The target is an acylphosphatase from Actinomycetes.

Target sequence: MRARGSSVLSRGTAVSSRAGQQCPLARDSSSLENVPVPDAACVAKVRGRVQGVGFRWWTRDQLSRLGLTGSARNLDDGSVEVVAHGDPAAIERLLAALRGPHTPGRVDSVEVTRIPG

Starting binder sequence: GEKVLNKIKEIYKTSKSEEEIVKRLIKYLRKNPGAISKEDMKLIRKEIRKEAKKSGKKPKELYNETMDILFYPYYKEFGYELYFKLIDFVDQ

Folding the sequences together gives this model.
């Protein structure tokens, strides 16, 4: 999901009739269009053939590449618990990657739970 | 045979973290792509069972953790042919 704000079409002000060296209405509003959103967190329970196939380390690599913190842990029921914290858009890219075709092993399902806070 | 097992044991014994183990395994396997044979996998499984009994850890848990570390270099670096060859050894 794209959680970022509006587009960066920042130009919009007419030529100022004042002889100001800068037109205050036109030039710097673009920096206000990219307000960062607060960090988010999730827990994903990943089922399939996901233990003993390199999946935890692949997941840790995805977390690092996406700038997320978190963990990947083998659970007793054969699933892997993935915890992620950081940029909401990066979390969505992680979840898409977990469901995508490039995982080690075979992912059968991904159940996502939001972590309060 | 045991040369590969002994190298893997050395890496585990002398590394401070799983991250270091993975990095050192990648380095070793780059120099020796295909170093792990079917016979080596049999020896590795036997060693894992011994270590689980010694440590009191569940054999399945230790096995899956170990195989995660061993398979990841193949998945990451060496292409699907070698990765699936190693998977096939394990499934036999």
């Amino acid at each position: 999901m794209r959680a970022r704000g509006s587009s960066v079409l920042s130009r919009g002000t007419a030529v100022s009739s004042r002889a100001g060296q800068q037109c205050p209405l036109a030039r710097d509003s673009s920096s206000l269009e990219n307000v960062p959103v607060p960090d988010a967190a999730c827990v994903a329970k990943v089922r399939g053939r996901v233990q003993g196939v390199g999946f935890r380390w692949w997941t840790r690599d995805q977390l690092s590449r996406l700038g997320l913190t978190g963990s990947a842990r083998n659970l007793d029921d054969g699933s892997v618990e993935v915890v992620a914290h950081g940029d909401p858009a990066a979390i969505e890219r992680l979840l898409a990657a977990l469901r995508g075709p490039h995982t080690p092993g075979r992912v059968d399902s991904v159940e996502v739970t939001r972590i309060p806070g | 045979g045991e040369k590969v097992l002994n190298k893997i044991k050395e890496i585990y014994k002398t590394s401070k973290s799983e991250e270091e183990i993975v990095k050192r395994l990648i380095k070793y396997l780059r120099k020796n792509p295909g170093a792990i044979s079917k016979e080596d996998m049999k020896l590795i499984r036997k060693e894992i069972r011994k270590e689980a009994k010694k440590s009191g850890k569940k054999p399945k848990e230790l096995y899956n953790e170990t195989m995660d570390i061993l398979f990841y270099p193949y998945y990451k670096e060496f292409g699907y042919e070698l990765y699936f060859k190693l998977i096939d050894f394990v499934d036999q």

Every structure here is computed, and every statement about binding is inferred from those models rather than measured.

## Mutant 1

How does the starting binder respond to Glu18Trp/Asp91Glu? It is predicted to bind far more weakly, with no reliable placement on the target. The binder's Glu18 forms salt bridges with the target's Arg56 and Arg60 and rests against its Trp57, while Asp91 pairs with the target's Arg49. Tryptophan trades charge for bulk, and glutamate keeps its charge but reaches farther. Either could be costly, and the starting binder stays as the working design.

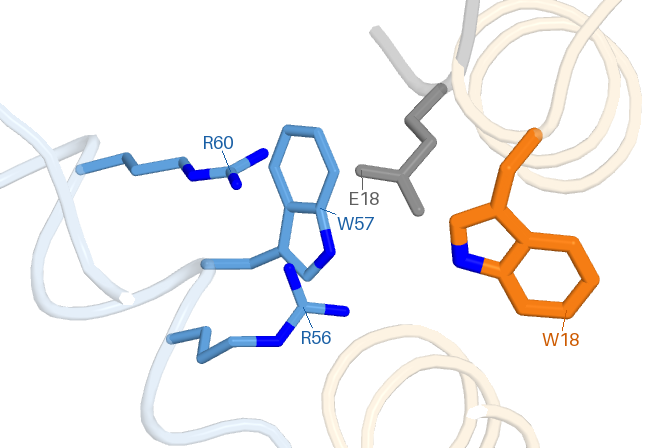
Glu18Trp near the target's Arg56, Trp57 and Arg60, with the old side chain in gray, the new one in orange and target residues in blue. Throughout, dashed lines are the polar contacts of just the one model drawn; only those that persist from model to model count as bonds in the text.

## Mutant 2

What does Asn64Tyr/Glu65Lys do? Predicted affinity is much lower, and the pair is dropped. Asn64, in the binder's fourth helix, hydrogen-bonds to the target's Gln51 and nestles against Gly52, where tyrosine may be too large. Glu65 only grazes the target's Arg56 and Asn74, but lysine would put a positive charge near that arginine. The model cannot settle on a complex, so both explanations are inferences.

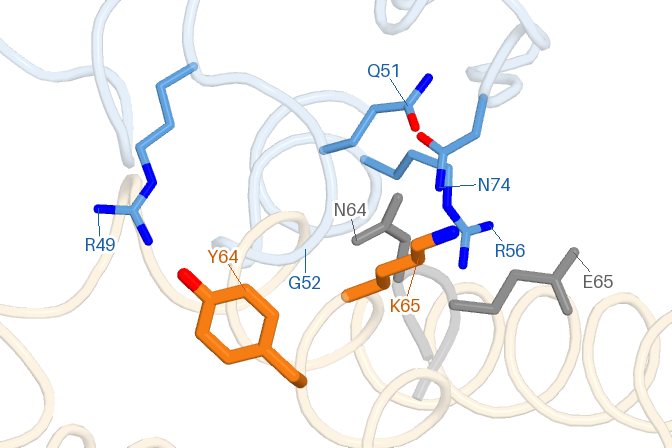
Asn64Tyr/Glu65Lys with the target's Gln51, Gly52, Arg56 and Asn74.

## Mutant 3

What about Asp40Ser/Tyr80Glu? The predicted effect is positive, and this becomes the working design. Binder position 40 has no consistent contact with the target before or after, and both tyrosine and glutamate at position 80 merely brush the target's His102. An acid could suit a histidine neighbor, but the contacts do not explain the gain.

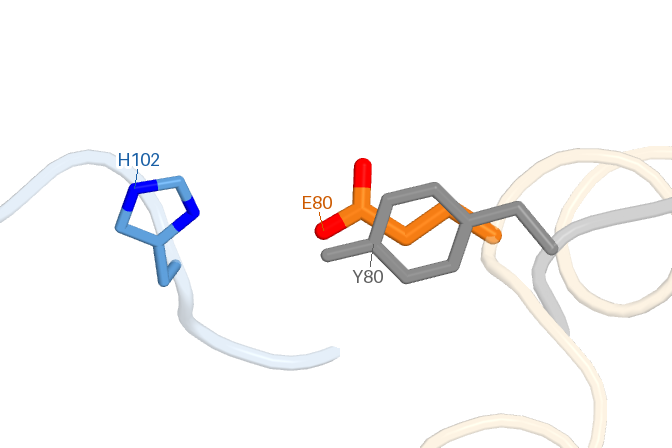
Tyr80Glu beside the target's His102.

## Mutant 4

How does the working design take Glu18Phe/Lys76Tyr? The pair is predicted to weaken binding severely and is discarded. Glu18 has a salt bridge to the target's Arg60, and Lys76 has one to the target's Asp61. Neutral rings can make neither, and the mutant finds no dependable binding position. Removing Lys76 should ease repulsion from the target's nearby Arg65, but any such relief appears too small to compensate.

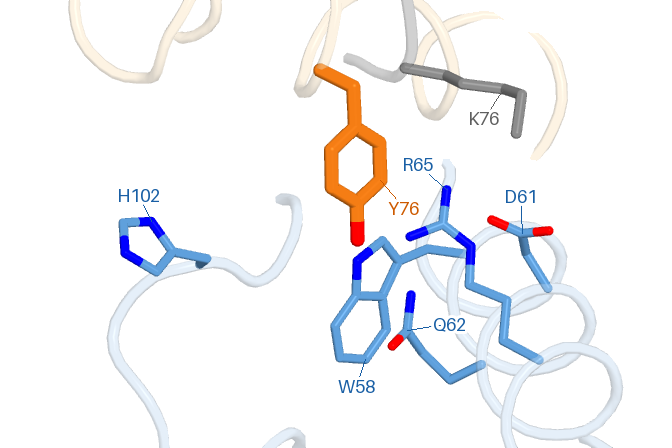
Lys76Tyr with the target's Trp58, Asp61 and Arg65.

## Mutant 5

What happens with Asn64Asp/Lys76Tyr? Predicted affinity falls steeply, no credible complex emerges, and the working design stands. Aspartate is about the size of asparagine, but its side chain cannot donate a hydrogen bond, which may matter against the target's Gln51. Tyr76 again gives up the charge that pairs with the target's Asp61, so the loss cannot be assigned to one position.

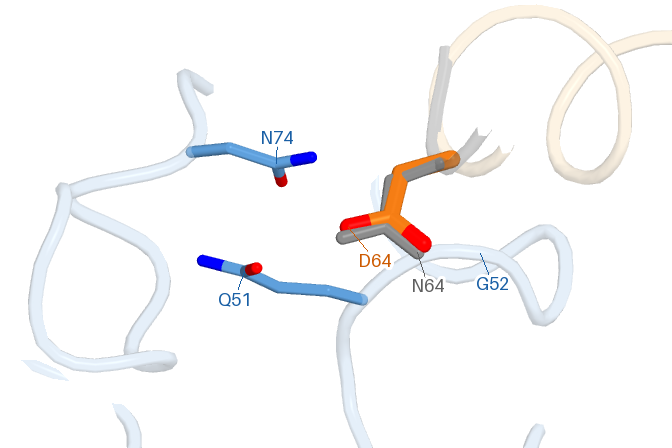
Asn64Asp near the target's Gln51, Gly52 and Asn74.

## Mutant 6

Where does Glu19Tyr/Met67Leu lead? This mutant is predicted to bind much more weakly and is set aside. The binder's Glu19 lies against the target's Trp57, and Met67 covers the target's Gly52. Glycine has no side chain, so this contact is with the loop's backbone, which flexible methionine may follow better than branched leucine. Tyrosine could also crowd Trp57. With the docking uncertain, neither idea can be checked.

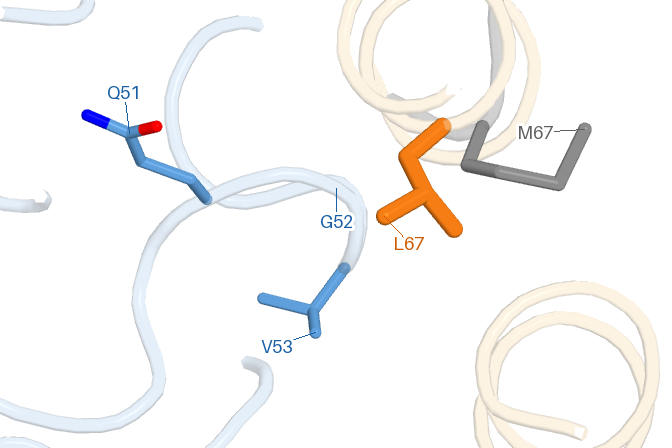
Met67Leu beside the target's Gln51, Gly52 and Val53.

## Mutant 7

What comes of Asn64Thr/Asp68Ala? The predicted effect is strongly negative, with no trustworthy complex, and neither mutation is kept. The binder's Asp68 accepts hydrogen bonds from the backbone of the target's Gly52, Val53 and Gly54, pairs with Arg56 and hydrogen-bonds to Asn74. Backbone NH groups beside an arginine make a natural nest for a negative charge, and alanine leaves it empty. That is a plausible cause, although Thr64 may also disturb the bond to the target's Gln51.

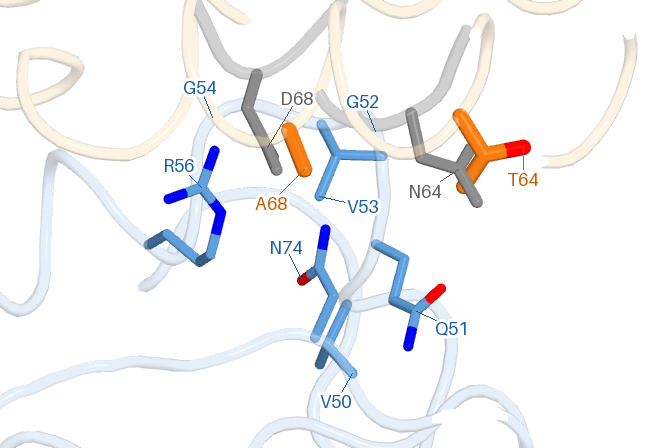
Asn64Thr/Asp68Ala with the target's loop from Val50 to Gly54, plus Arg56 and Asn74.

## Mutant 8

How does Met67Arg/Tyr75Ile fare? Predicted affinity is far lower, so the working design is unchanged. The binder's Tyr75 sits against the target's Trp58, Thr103 and Pro104 and hydrogen-bonds to the backbone of His102 and Thr103. Isoleucine has neither the ring nor the hydroxyl for this. Arg67, meanwhile, puts a charge where methionine covered the target's Gly52. The model gives no firm placement for the result.

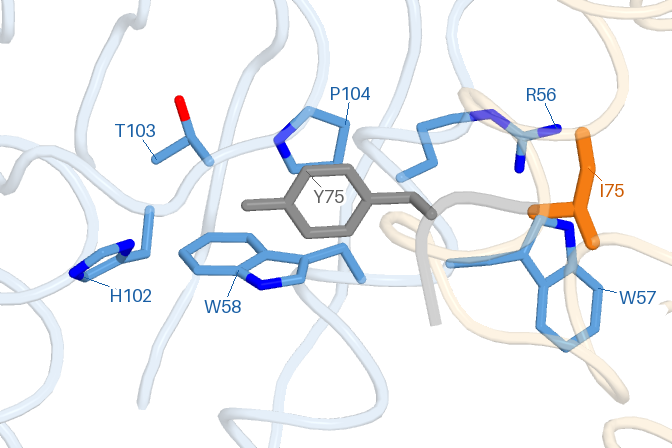
Tyr75Ile among the target's Trp58, His102, Thr103 and Pro104.

## Mutant 9

And Tyr75Ala/Tyr83Arg? Together they are predicted to weaken binding greatly, and both tyrosines stay. Tyr83, in the binder's fifth helix, links two target loops, hydrogen-bonding to the backbone of Val53 and Gly105 while leaning on Val53 and Pro104. Arginine is unlikely to reproduce that geometry, and Ala75 would leave a gap by the target's Trp58. No convincing bound arrangement remains.

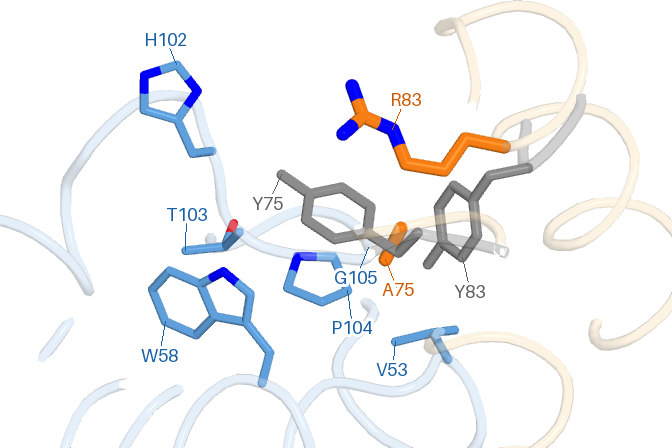
Tyr75Ala/Tyr83Arg with the target's Val53, Trp58, Pro104 and Gly105.

## Mutant 10

What is the effect of Asn64Trp/Glu65Lys? The mutant is predicted to bind far more weakly and is not carried forward. Trp64 still touches the target's Gln51 and Gly52 but loses the hydrogen bond, and Lys65 only skims the target's Arg56.

The binder also shifts. Its Lys60 gains a salt bridge to the target's Asp76, while its Glu18, Glu19 and Asp68 lose contacts with the target's Arg60, Trp57 and Gly52, respectively. A local change can apparently disturb distant parts of the interface.

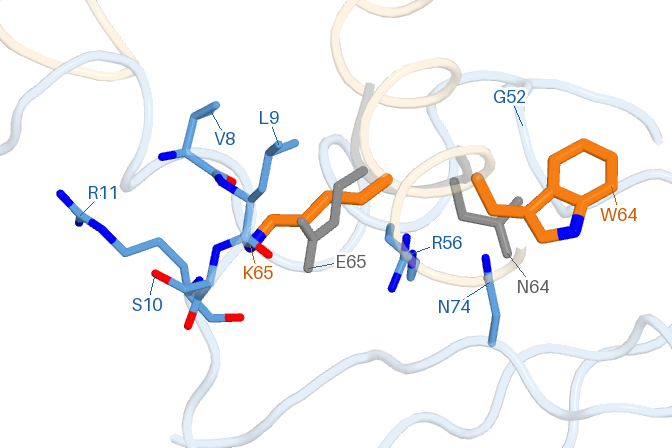
Asn64Trp/Glu65Lys with the target's Gly52, Arg56 and Asn74.

## Mutant 11

What follows from Asp68Glu/Tyr72Glu? Predicted affinity drops sharply, the binding position becomes uncertain, and the pair is rejected. Glu68 keeps its charge, but the extra methylene may misplace it against the target's Gly52 to Gly54 backbone. The binder's Tyr72 lies against the target's Trp57 and Trp58, and glutamate there would remove an aromatic surface and bring an acid close to the target's Asp61.

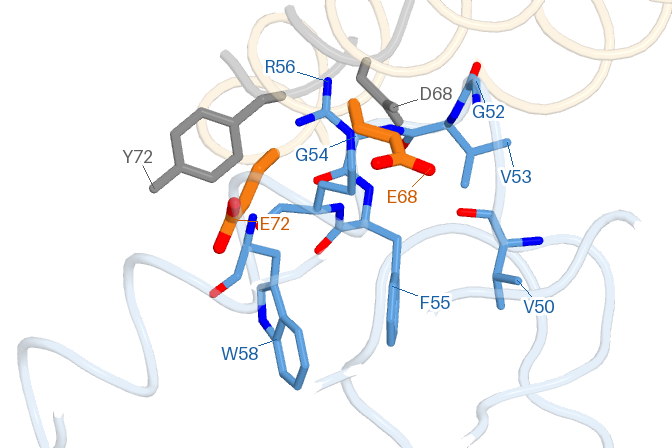
Asp68Glu/Tyr72Glu with the target's Gly52, Val53, Gly54, Arg56 and Trp58.

## Mutant 12

How does Asn64Tyr/Met67Ile turn out? The predicted effect is large and negative, and the working design carries on. Both binder positions face the target's Gly52. Tyrosine replaces the small amide that bonds to the target's Gln51, and isoleucine branches close to the helix backbone. A poorer fit to the loop is plausible, though there is no reliable model of the complex to show it.

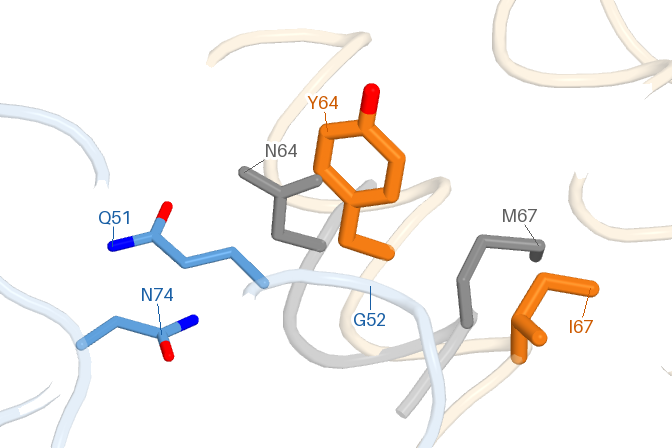
Asn64Tyr/Met67Ile near the target's Gln51, Gly52 and Asn74.

## Mutant 13

What does Met67Gln/Phe71Gly bring? It is predicted to bind much more weakly, without a well-defined complex, and goes no further. The binder's Met67 and Phe71 give nonpolar cover to the target's Gly52 and Val53. Glutamine makes that cover polar, while glycine removes the side chain altogether and tends to destabilize a helix.

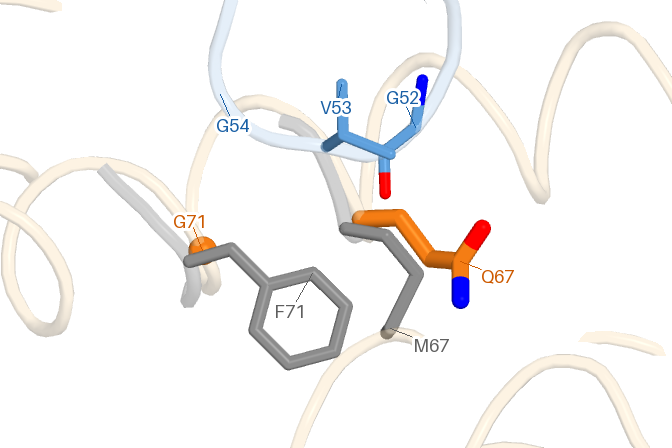
Met67Gln/Phe71Gly beside the target's Gly52, Val53 and Gly54.

## Mutant 14

What happens under Tyr72His/Tyr75Phe? Predicted affinity is much lower, and the mutant is dropped. The smaller His72 keeps contact with the target's Trp57 but loses Trp58. Phe75 keeps Trp58 but, lacking a hydroxyl, loses the backbone bonds to the target's His102 and Thr103, along with the packing against Thr103 and Pro104. The binder's Phe71 gains contact with the target's Gly52, apparently to little benefit. Being aromatic seems insufficient for at least one of these positions.

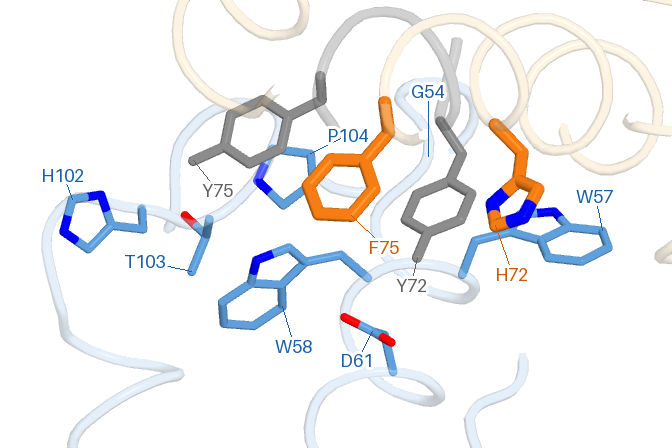
Tyr72His/Tyr75Phe with the target's Trp57, Trp58, His102, Thr103 and Pro104.

## Mutant 15

What does Phe71Met/Phe84Arg do? It is predicted to bind more tightly and becomes the working design. Met71 preserves the contact with the target's Val53. Phe84 hardly reached the target's Gly105, whereas Arg84 hydrogen-bonds to the backbone of Thr103 and Gly105. Elsewhere, the binder's Ile87 gains contact with the target's Arg49, and Tyr75 loses its bond to Thr103. Arginine is well suited to reaching backbone carbonyls and may account for the gain, but it is not tested apart from Met71.

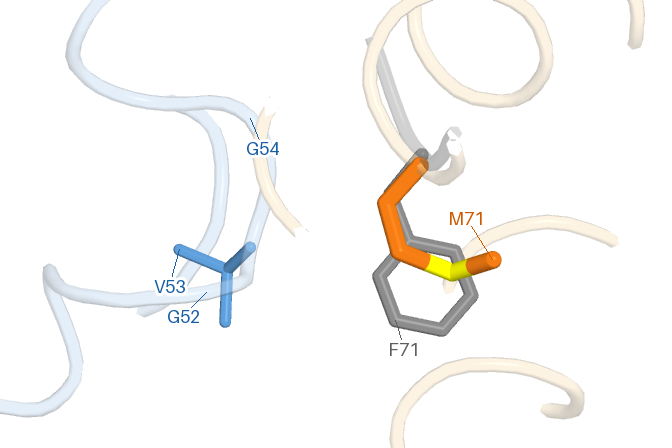
Phe71Met beside the target's Gly52, Val53 and Gly54.

## Mutant 16

How does Met71Ile/Asp91Ser compare? The pair is predicted to weaken binding considerably and is not kept. Ile71 still touches the target's Val53. Ser91 offers the target's Arg49 a hydrogen bond in place of aspartate's salt bridge and packing, and the binder's Ile87 loses its contact with that arginine too. The visible losses center on Arg49, though isoleucine's different shape may contribute.

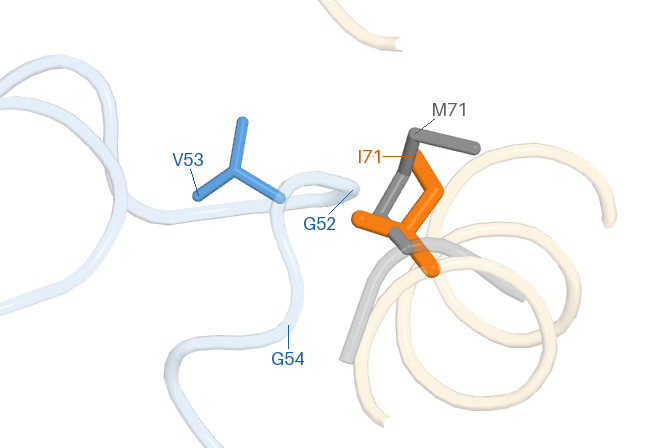
Met71Ile next to the target's Gly52, Val53 and Gly54.

## Mutant 17

What about Asn64Asp/Thr66Val? Predicted affinity is far lower, leaving the working design in place. Asp64 touches the target's Gln51 and Gly52 but no longer hydrogen-bonds to Gln51, and the binder's Tyr83 picks up contact with the target's Val53. Position 66 makes no lasting target contact with either residue. The missing bond points to position 64, although Val66 could act through the binder's own fold.

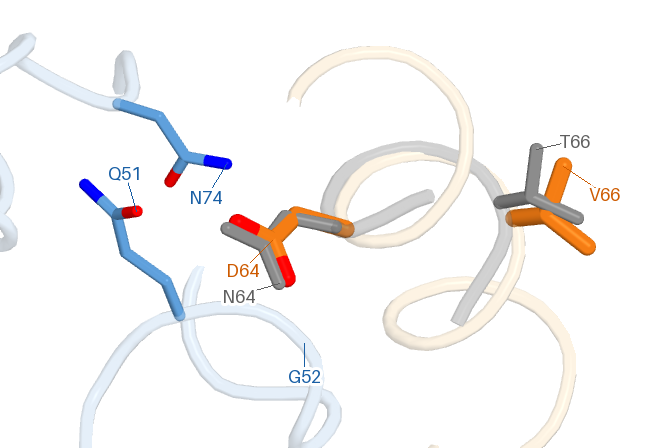
Asn64Asp/Thr66Val with the target's Gln51, Gly52 and Asn74.

## Mutant 18

What results from Glu19Ser/Ile87Met? The predicted effect is negative, and both mutations are left behind. The short Ser19 scarcely reaches the target's Trp57. Met87 keeps the contact with the target's Val53 but loses the packing and backbone hydrogen bond that Ile87 makes with Arg49. The binder's Asp68 gains contact with the target's Arg56, which seems not to offset these losses.

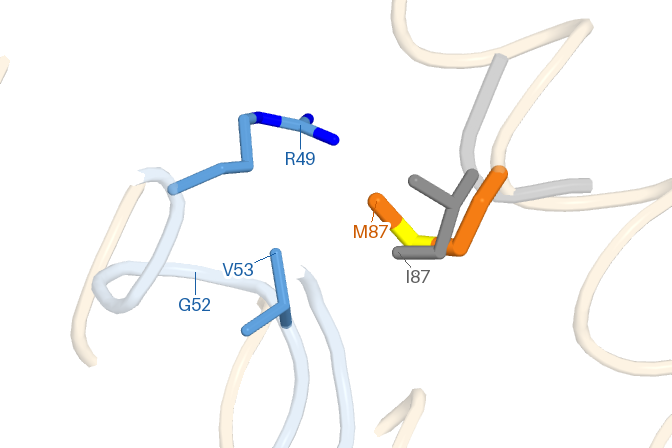
Ile87Met near the target's Arg49, Gly52 and Val53.

## Mutant 19

How does Glu18Asp/Pro73Ala behave? It is predicted to strengthen binding, and both mutations join the working design. Asp18 rests against the target's Trp57, just as Glu18 does by this stage, and position 73 makes no regular target contact either way. The contacts leave the gain unexplained. Replacing a proline with alanine may steady the binder's fourth helix, which carries much of the interface.

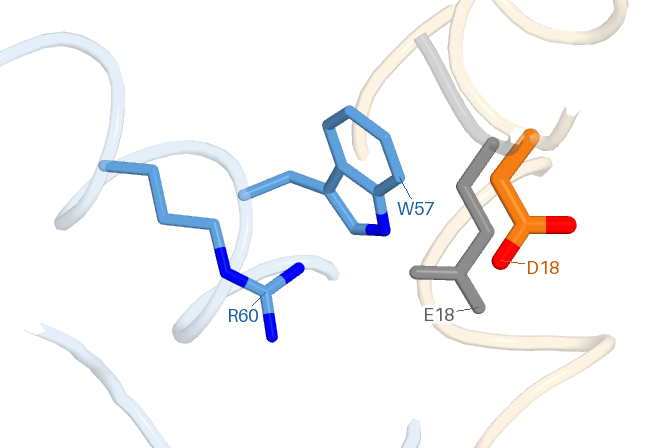
Glu18Asp near the target's Trp57 and Arg60.

## What this target wants

The best design is mutant 19, which carries Glu18Asp/Asp40Ser/Phe71Met/Pro73Ala/Tyr80Glu/Phe84Arg. It is predicted to bind far more tightly than the starting binder, and its interface is modelled with confidence.

Final binder sequence: GEKVLNKIKEIYKTSKSDEEIVKRLIKYLRKNPGAISKESMKLIRKEIRKEAKKSGKKPKELYNETMDILMYAYYKEFGEELYRKLIDFVDQ

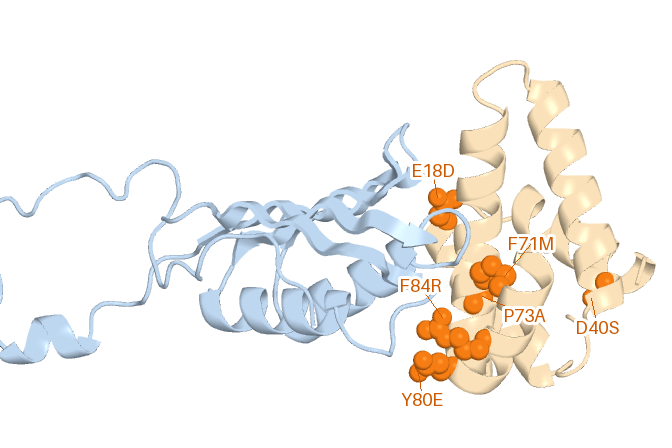
The final complex, with the target in pale blue, the binder in pale orange and side chains that differ from the start as orange spheres.

Because the mutations come in pairs, the preferences at individual positions are inferences. At the target's Gln51 to Gly54 loop, the predictions favor a close fit: Asp68 to take the backbone hydrogen bonds and pair with the target's Arg56, Asn64 to bond with Gln51, and nonpolar Met67, Met71 and Ile87 to cover Gly52 and Val53.

Around the target's Trp57 and Trp58, they favor tyrosines at binder positions 72 and 75, with Asp18, Glu19, Val22 and Ile69 also lining Trp57. The target's His102 to Gly105 loop suits hydrogen-bonding side chains: the binder's Tyr75, Tyr83 and Arg84 reach its backbone, and in the final model Glu80 bonds to His102. Complementary charges complete the interface, with the binder's Lys76 facing the target's Asp61 and its Asp91 facing the target's Arg49.

The predictions argue against replacing Asn64, Met67, Asp68 or the tyrosines at 72, 75 and 83, even with close relatives where those were tried. They also disfavor bulky rings at 18 and 19 and neutral residues at 76 and 91. The favored mutations either keep an existing contact with similar chemistry or fall at positions that had little contact to lose.